# Tuning a minibinder against a Sophophora EF-hand protein

The surface this binder covers is a mostly helical, largely hydrophobic face of an EF-hand domain-containing protein from Sophophora. It runs from the target's N-terminal helix, across a group of phenylalanines and leucines, to its C-terminal loop, with polar and charged residues along the way. The 67-residue minibinder lays its first and third helices over it.

Target sequence: MRDKAMRAFIESNFKLLDIDSDGVVGVKEYRYNCISRVAIDDIAPIDKAFETLLNDEDRKRGGLSLDRYKELYGQFLGNTADNHPAVNLFGPL

Starting binder: QPPSKEEFKEIVAELKPLFRRLAKKYGVSESILQKALEALEQASESGKFEDISEATHEFMDLVRKSQ

Predicted structure:
């Protein structure tokens, strides 16, 4: 697989999530995506799922940078058996 | 520079095994999986990344509904 095509695809996904175009997908952007796409009424599971994605640097920044989003997406693509937090990229299951 | 048709096929080729693994892990029926794979293949023909993203989100929604 060519890394360039997959990276461009992942970057386009990040741009769709980063509504304010500030380079950071915060909890408000994550909520908006979950509510608008899935019609989830309860914010608590949304916020909980988002918190599982964040490391300490992400919390200081206020959300996911493009580099962190790429890392999580790669973990999502590669994870076969574990309850890895990266499955929450698309909202709470 | 927009990706070529071959590049879209490469992205889909990587996503299909992922869909199959997730369907097996979360108990998604074969008929639902086949519909999702068809939607992904159709999305790859549009020349737009967002169509592939949408097909992926729809599959994840089906996984969630199966729970």

All structures here are computed, and whether a change moves binding up or down is likewise a prediction that no measurement has confirmed. Each mutant is made from, and compared with, the current lead, meaning the best design so far.

## Helix 3 at the center of the interface

S53N is predicted to boost binding. The binder's Ser53 already touches target Phe9 and hydrogen-bonds to target Asn13. Asparagine keeps both interactions and also rests against Asn13, so its slightly longer side chain probably fills the space better while remaining a suitable polar partner. This mutant becomes the current lead.

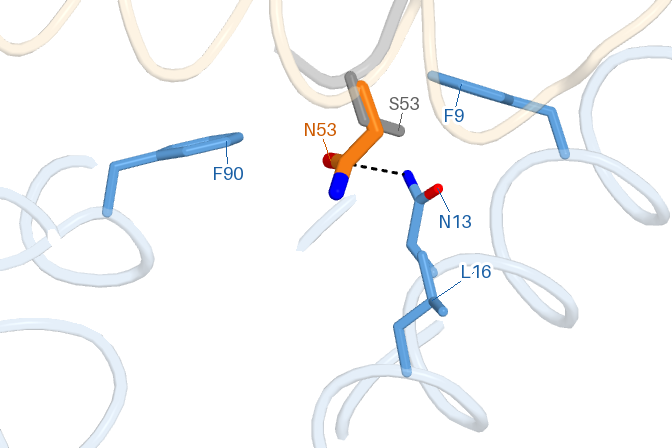
S53N near target Phe9, Asn13, Leu16 and Phe90, with the old side chain in gray, the new one in orange and target residues in blue. Only one of the repeated predictions is pictured each time, with dashes for its possible hydrogen bonds; the discussion ignores those that don't recur across predictions.

H57W, a turn further along, is expected to help. The binder's His57 hydrogen-bonds to target Arg37 and lies against both Arg37 and Phe90. Tryptophan gives up that bond but keeps those neighbors and spreads onto target Asn33, Cys34 and Val38. Elsewhere, binder Arg64 gains contact with target Pro92, while binder Asp61 loses a salt bridge to target Arg37. The broad indole ring apparently more than repays the lost polar interactions, and the change is carried forward.

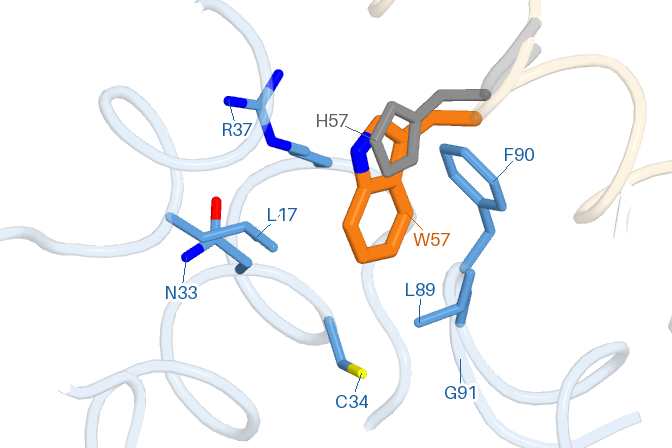
H57W among target Asn33, Cys34, Arg37 and Phe90.

## Along helix 1 and the far end of helix 3

I11D is predicted to diminish binding sharply. Ile11, on the binder's first helix, nestles against target Ala5, Met6 and Phe9. Aspartate no longer reaches Phe9 and brings a negative charge close to target Asp3. Repulsion and the cost of stripping water from a carboxylate in a greasy spot are both likely contributors. Ile11 stays.

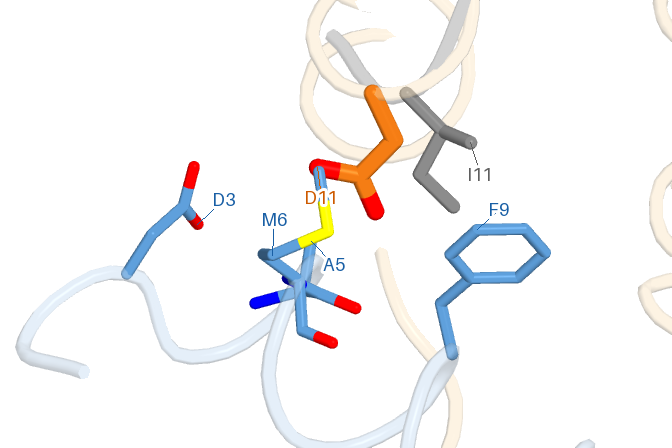
I11D beside target Asp3, Ala5, Met6 and Phe9.

The R64M mutant is expected to hurt binding. From the end of helix 3, the binder's Arg64 stretches across target Ile40, Pro92 and Leu93, whereas methionine retains only Ile40. A more hydrophobic side chain seems to be of little use here if it leaves the target's C-terminal residues uncovered. The change is dropped.

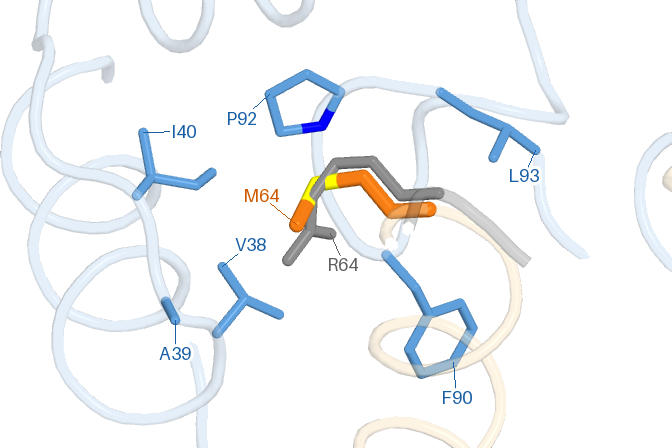
R64M with target Ile40, Pro92 and Leu93.

Back on helix 1, L18F is predicted to be very harmful. Phenylalanine meets the same target residues as leucine, Phe76 and Leu77, but the binder's neighboring Leu22 loses its contact with Phe76. The rigid ring may crowd this patch and disturb the fit around it. The current lead keeps Leu18.

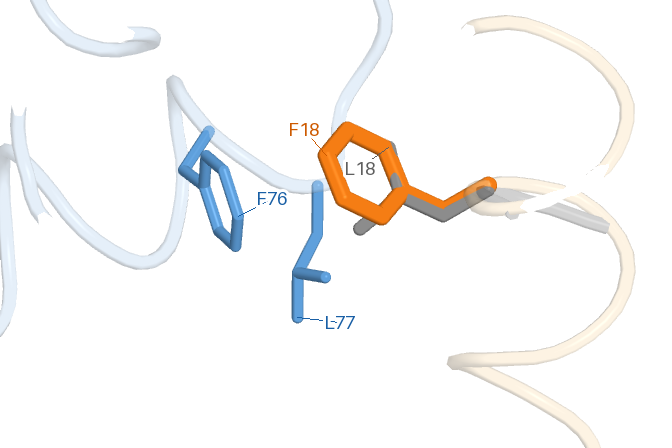
L18F facing target Phe76 and Leu77.

L22Q is predicted to diminish binding. The binder's Leu22 sits against target Phe76, while glutamine only grazes that ring and target Val87. Binder Arg64 also slips off target Pro92. A polar amide is presumably a poor match for these nonpolar neighbors, and the mutant is set aside.

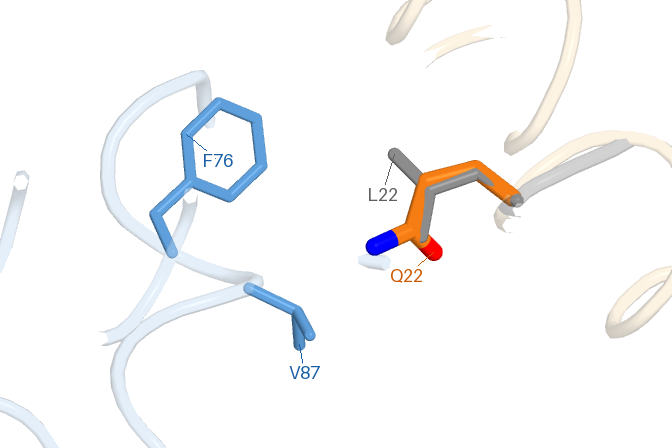
L22Q next to target Phe76 and Val87.

Together, L15A and E50Q are expected to hurt. Shortening the binder's Leu15 removes its contact with target Phe9 and leaves no consistent partner. On helix 3, Gln50 settles against target Leu16, which Glu50 only brushes. Lost coverage of Phe9 is a plausible cause, although this mutant cannot separate the two changes. Neither is kept.

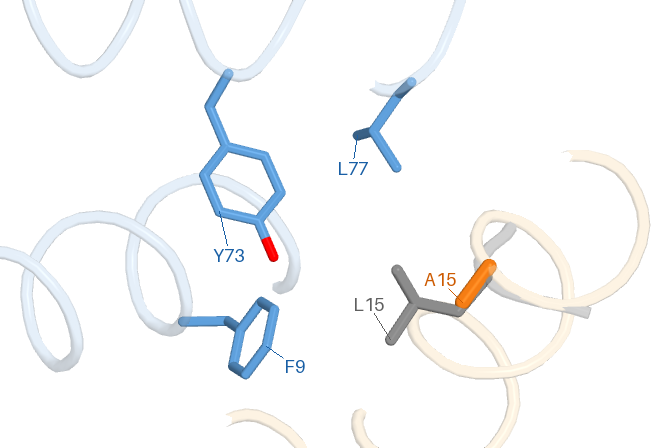
L15A near target Phe9, Tyr73 and Leu77.

Combining I11R with R64Y is predicted to diminish binding greatly. The binder's Arg11 still meets target Met6 and Phe9 but leaves Ala5, and its Tyr64 holds target Ile40 and Pro92 but leaves Leu93. Binder Glu14 and Leu15 also come away from target Met6 and Phe9, respectively, suggesting that helix 1 sits less well, even though binder Glu10 escapes the like charge of target Asp3. Either change could be responsible, and both are discarded.

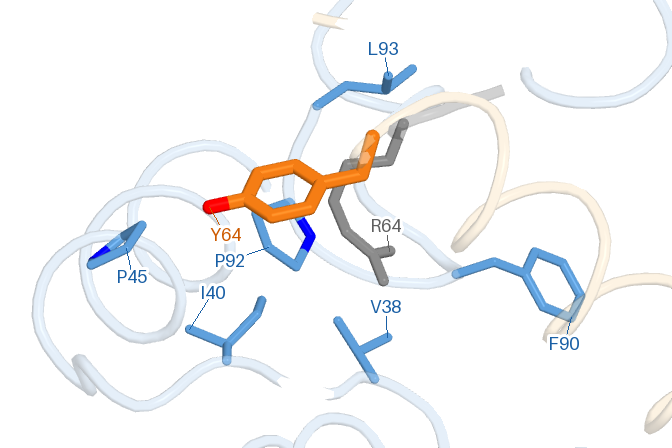
R64Y among target Val38, Ile40, Pro92 and Leu93.

L22F is predicted to be harmless, with no clear gain. Phenylalanine preserves leucine's contact with target Phe76 and adds target Val87, while binder Arg64 loses target Pro92. Taken with the glutamine mutant, this suggests that hydrophobic character matters more than exact shape at position 22. The current lead retains leucine.

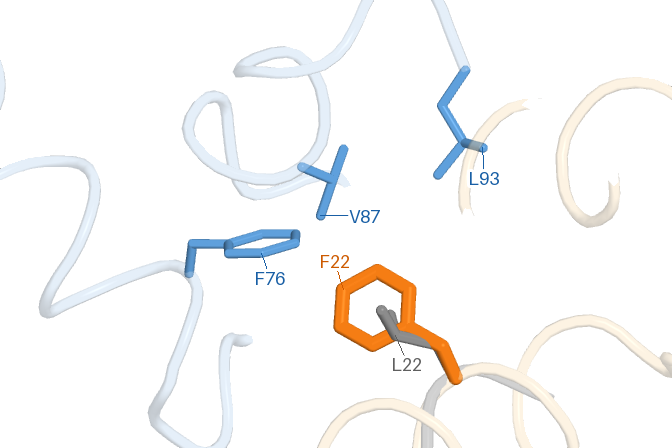
L22F with target Phe76, Val87 and Leu93.

## Around the target's Arg37 and N-terminal helix

E10H paired with W57E is predicted to be harmful. On the binder, His10 replaces a like-charge encounter with target Asp3 by a hydrogen bond, and Glu57 forms a salt bridge with target Arg37 while still touching Phe90. However, tryptophan's contacts with target Asn33, Cys34 and Val38 vanish, as does binder Glu54's own bridge to Arg37. Binder Val63 also leaves target Leu93. The new bridge may merely replace an old one while surface goes uncovered, though the two changes are not tested apart. The pair is rejected.

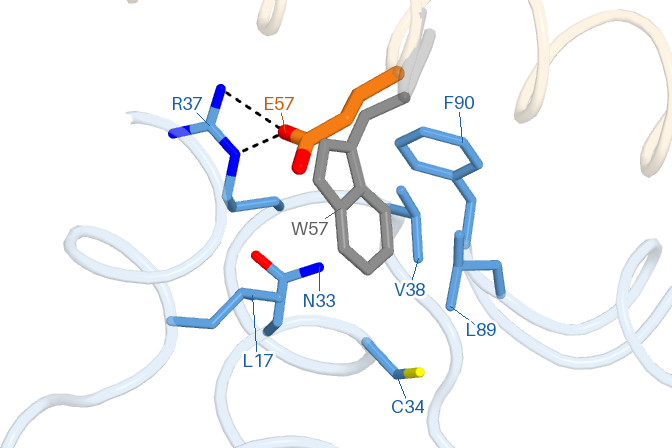
W57E surrounded by target Asn33, Cys34, Arg37, Val38 and Phe90.

N53R is expected to hurt badly. Like the binder's Asn53, arginine hydrogen-bonds to target Asn13, and it also reaches target Phe9 and Leu16. Its positive charge lands near target Arg37, though. Meanwhile, binder Leu15 loses target Phe9, and binder Met60 and Val63 lose target Leu93. Repulsion and excess length probably unsettle the wider interface, despite new hydrogen bonds from binder Arg64 to the target backbone. Asn53 remains.

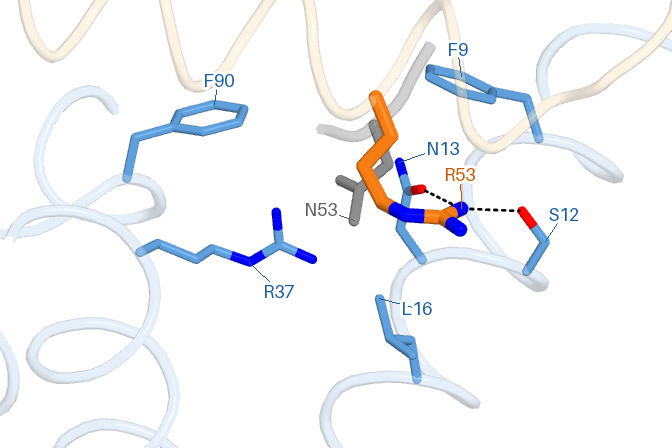
N53R near target Phe9, Asn13, Leu16 and Arg37.

The mutant carrying E7D and I11V is predicted to boost binding. Each side chain loses a carbon but keeps its partners: binder Asp7 touches target Ala5, and binder Val11 touches target Ala5, Met6 and Phe9. Further off, binder Asn53 regains contact with target Phe9, and binder Lys25 hydrogen-bonds to the backbone of target Asp82. Shorter side chains may let the helix settle more comfortably, but the local contacts do not explain the gain, and neither change can take sole credit. Both enter the current lead.

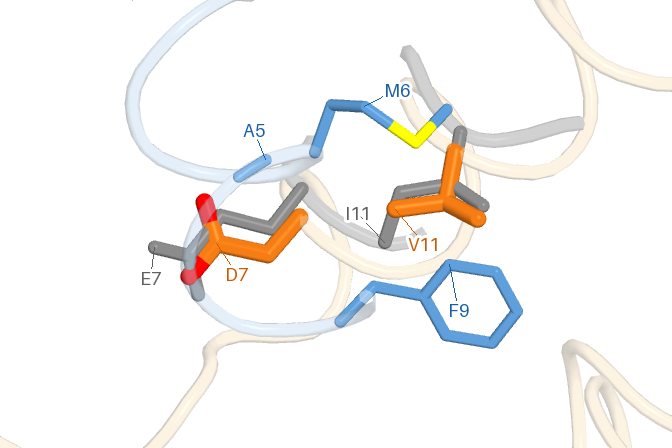
E7D and I11V alongside target Ala5, Met6 and Phe9.

For F49W, the predicted effect on binding is neutral. The binder's Phe49 covers target Ala8, Phe9 and Ser12, and tryptophan extends this to Ala5. Binder Asn53 loses target Phe9, while binder Lys25 trades its backbone bond at target Asp82 for one at Ala81 plus a salt bridge to Asp82. Gains and losses may simply cancel, and Phe49 stays.

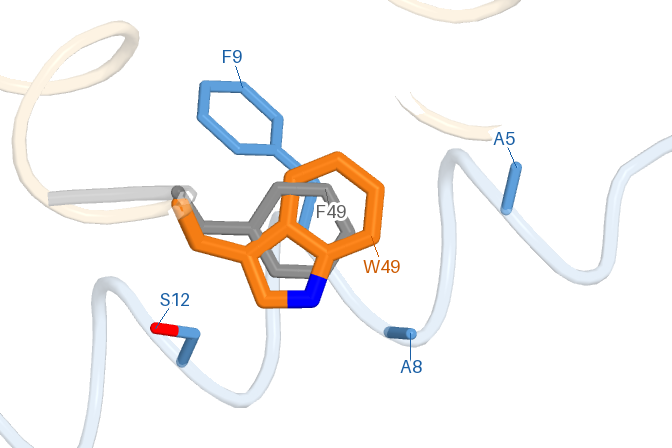
F49W with target Ala5, Ala8, Phe9 and Ser12.

W57V is predicted to diminish binding. Valine holds on to target Phe90 but cannot reach Asn33, Cys34, Arg37 or Val38. Binder Val63 also parts from target Leu93, and binder Lys25 loses its backbone bond. Since histidine and valine both trail tryptophan, as does the glutamate-containing pair, broad coverage looks more important here than hydrophobicity alone. Trp57 is retained.

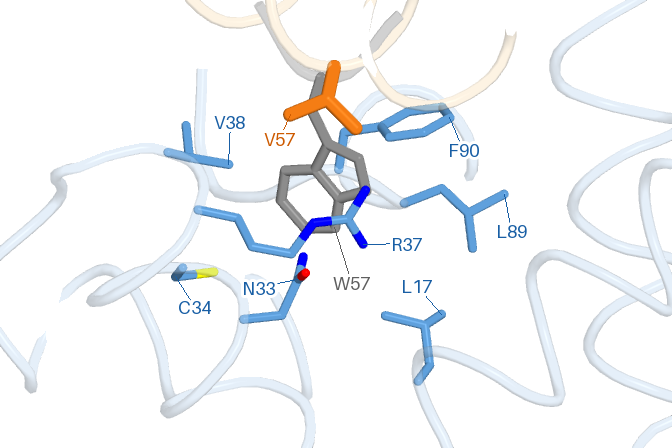
W57V among target Asn33, Cys34, Arg37, Val38 and Phe90.

## The flanks of the hydrophobic face

E50A is predicted to be harmless but no improvement. The binder's Glu50 leans on target Leu16 in the current lead, and alanine hardly reaches it. Binder Lys25 and Arg64 also lose their links to target Asp82 and Pro92, respectively. Position 50 appears to contribute little, which hints that L15A is the costlier half of the earlier pair with E50Q. The change is not adopted.

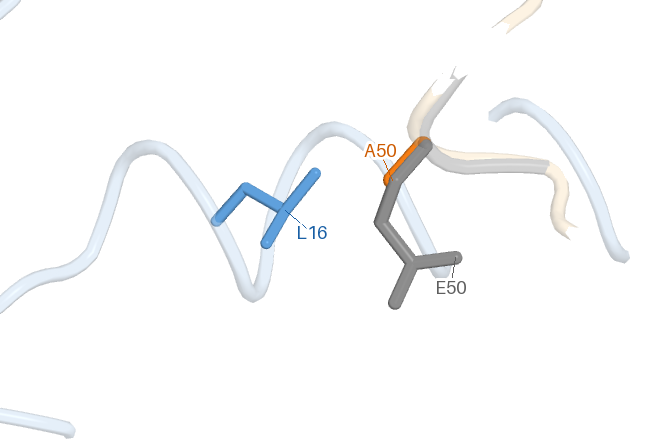
E50A opposite target Leu16.

With E14Q, binding is expected to stay about the same. The binder's Glu14 touches target Arg2 and Met6 and lies near the negative charge of target Asp3. Glutamine hydrogen-bonds to Asp3 and keeps Met6, but lets go of Arg2. Removing the charge plausibly relieves one repulsion at the price of one attraction. Glu14 remains.

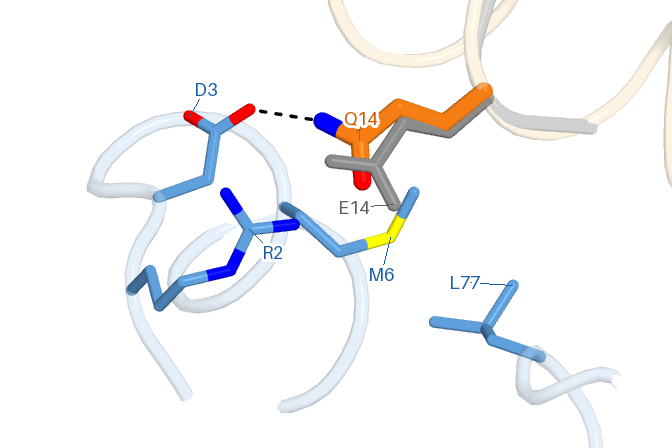
E14Q near target Arg2, Asp3 and Met6.

L18A is predicted to be helpful. Alanine keeps leucine's contact with target Leu77 and gives up target Phe76, which now meets Thr56 on the binder's third helix. Binder Lys25 loses its backbone bond to target Asp82. Alanine, leucine and phenylalanine thus fare progressively worse with increasing size, suggesting a tight spot where less bulk lets the rest of the binder approach. This mutant becomes the current lead.

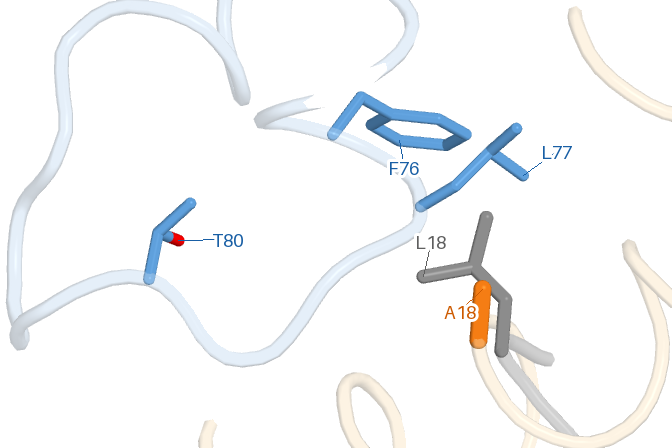
L18A facing target Phe76, Leu77 and Thr80.

F49W, now tried with Ala18 in place, is predicted to leave binding essentially unchanged. Either ring lies over target Ala8, Phe9 and Ser12, and with tryptophan the binder's Asn53 again loses target Phe9. The larger ring finds no new partner, so Phe49 is kept.

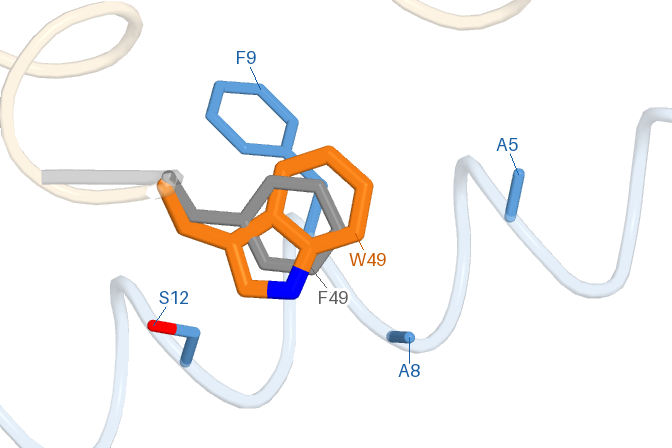
F49W beside target Ala5, Ala8, Phe9 and Ser12.

## The interface as a whole

The best design carries E7D, I11V, L18A, S53N and H57W, which together are predicted to boost binding greatly over the starting binder.

Final sequence: QPPSKEDFKEVVAELKPAFRRLAKKYGVSESILQKALEALEQASESGKFEDINEATWEFMDLVRKSQ

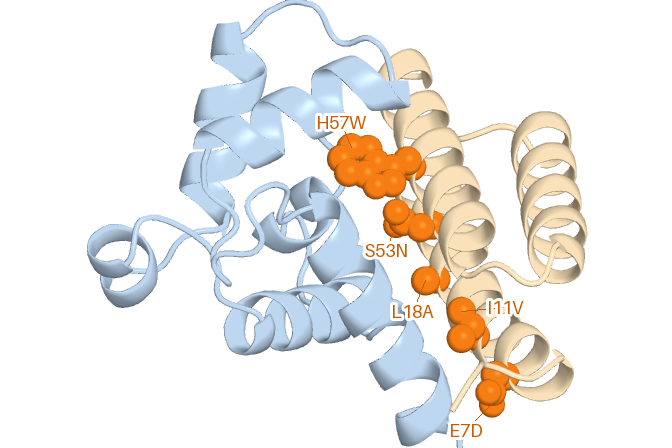
The whole final complex, with the target in pale blue, the binder in pale orange and side chains that differ from the start as orange spheres.

On the binder's third helix, the predictions favor tryptophan at 57 to span target Asn33, Cys34, Arg37, Val38 and Phe90. They also favor a compact, neutral hydrogen-bonding residue at 53 for target Asn13, and arginine at 64 to lie across target Ile40, Pro92 and Leu93. Either phenylalanine or tryptophan serves at 49.

On the first helix, they favor a branched hydrophobe at 11, with Val11 and Asp7 supported only as a pair, and probably leucine at 15 to cover target Phe9. Opposite target Phe76 and Leu77, the preferred arrangement is a small residue at 18 beside leucine or phenylalanine at 22. Binder positions 14 and 50 look more forgiving.

The predictions argue against aspartate at 11 near target Asp3, arginine at 53 near target Arg37, bulk at 18, a polar amide at 22, and replacements at 57 or 64 that cover less of the target. Overall, they favor side chains sized to their own patch, so that a new contact does not cost the neighboring residues theirs.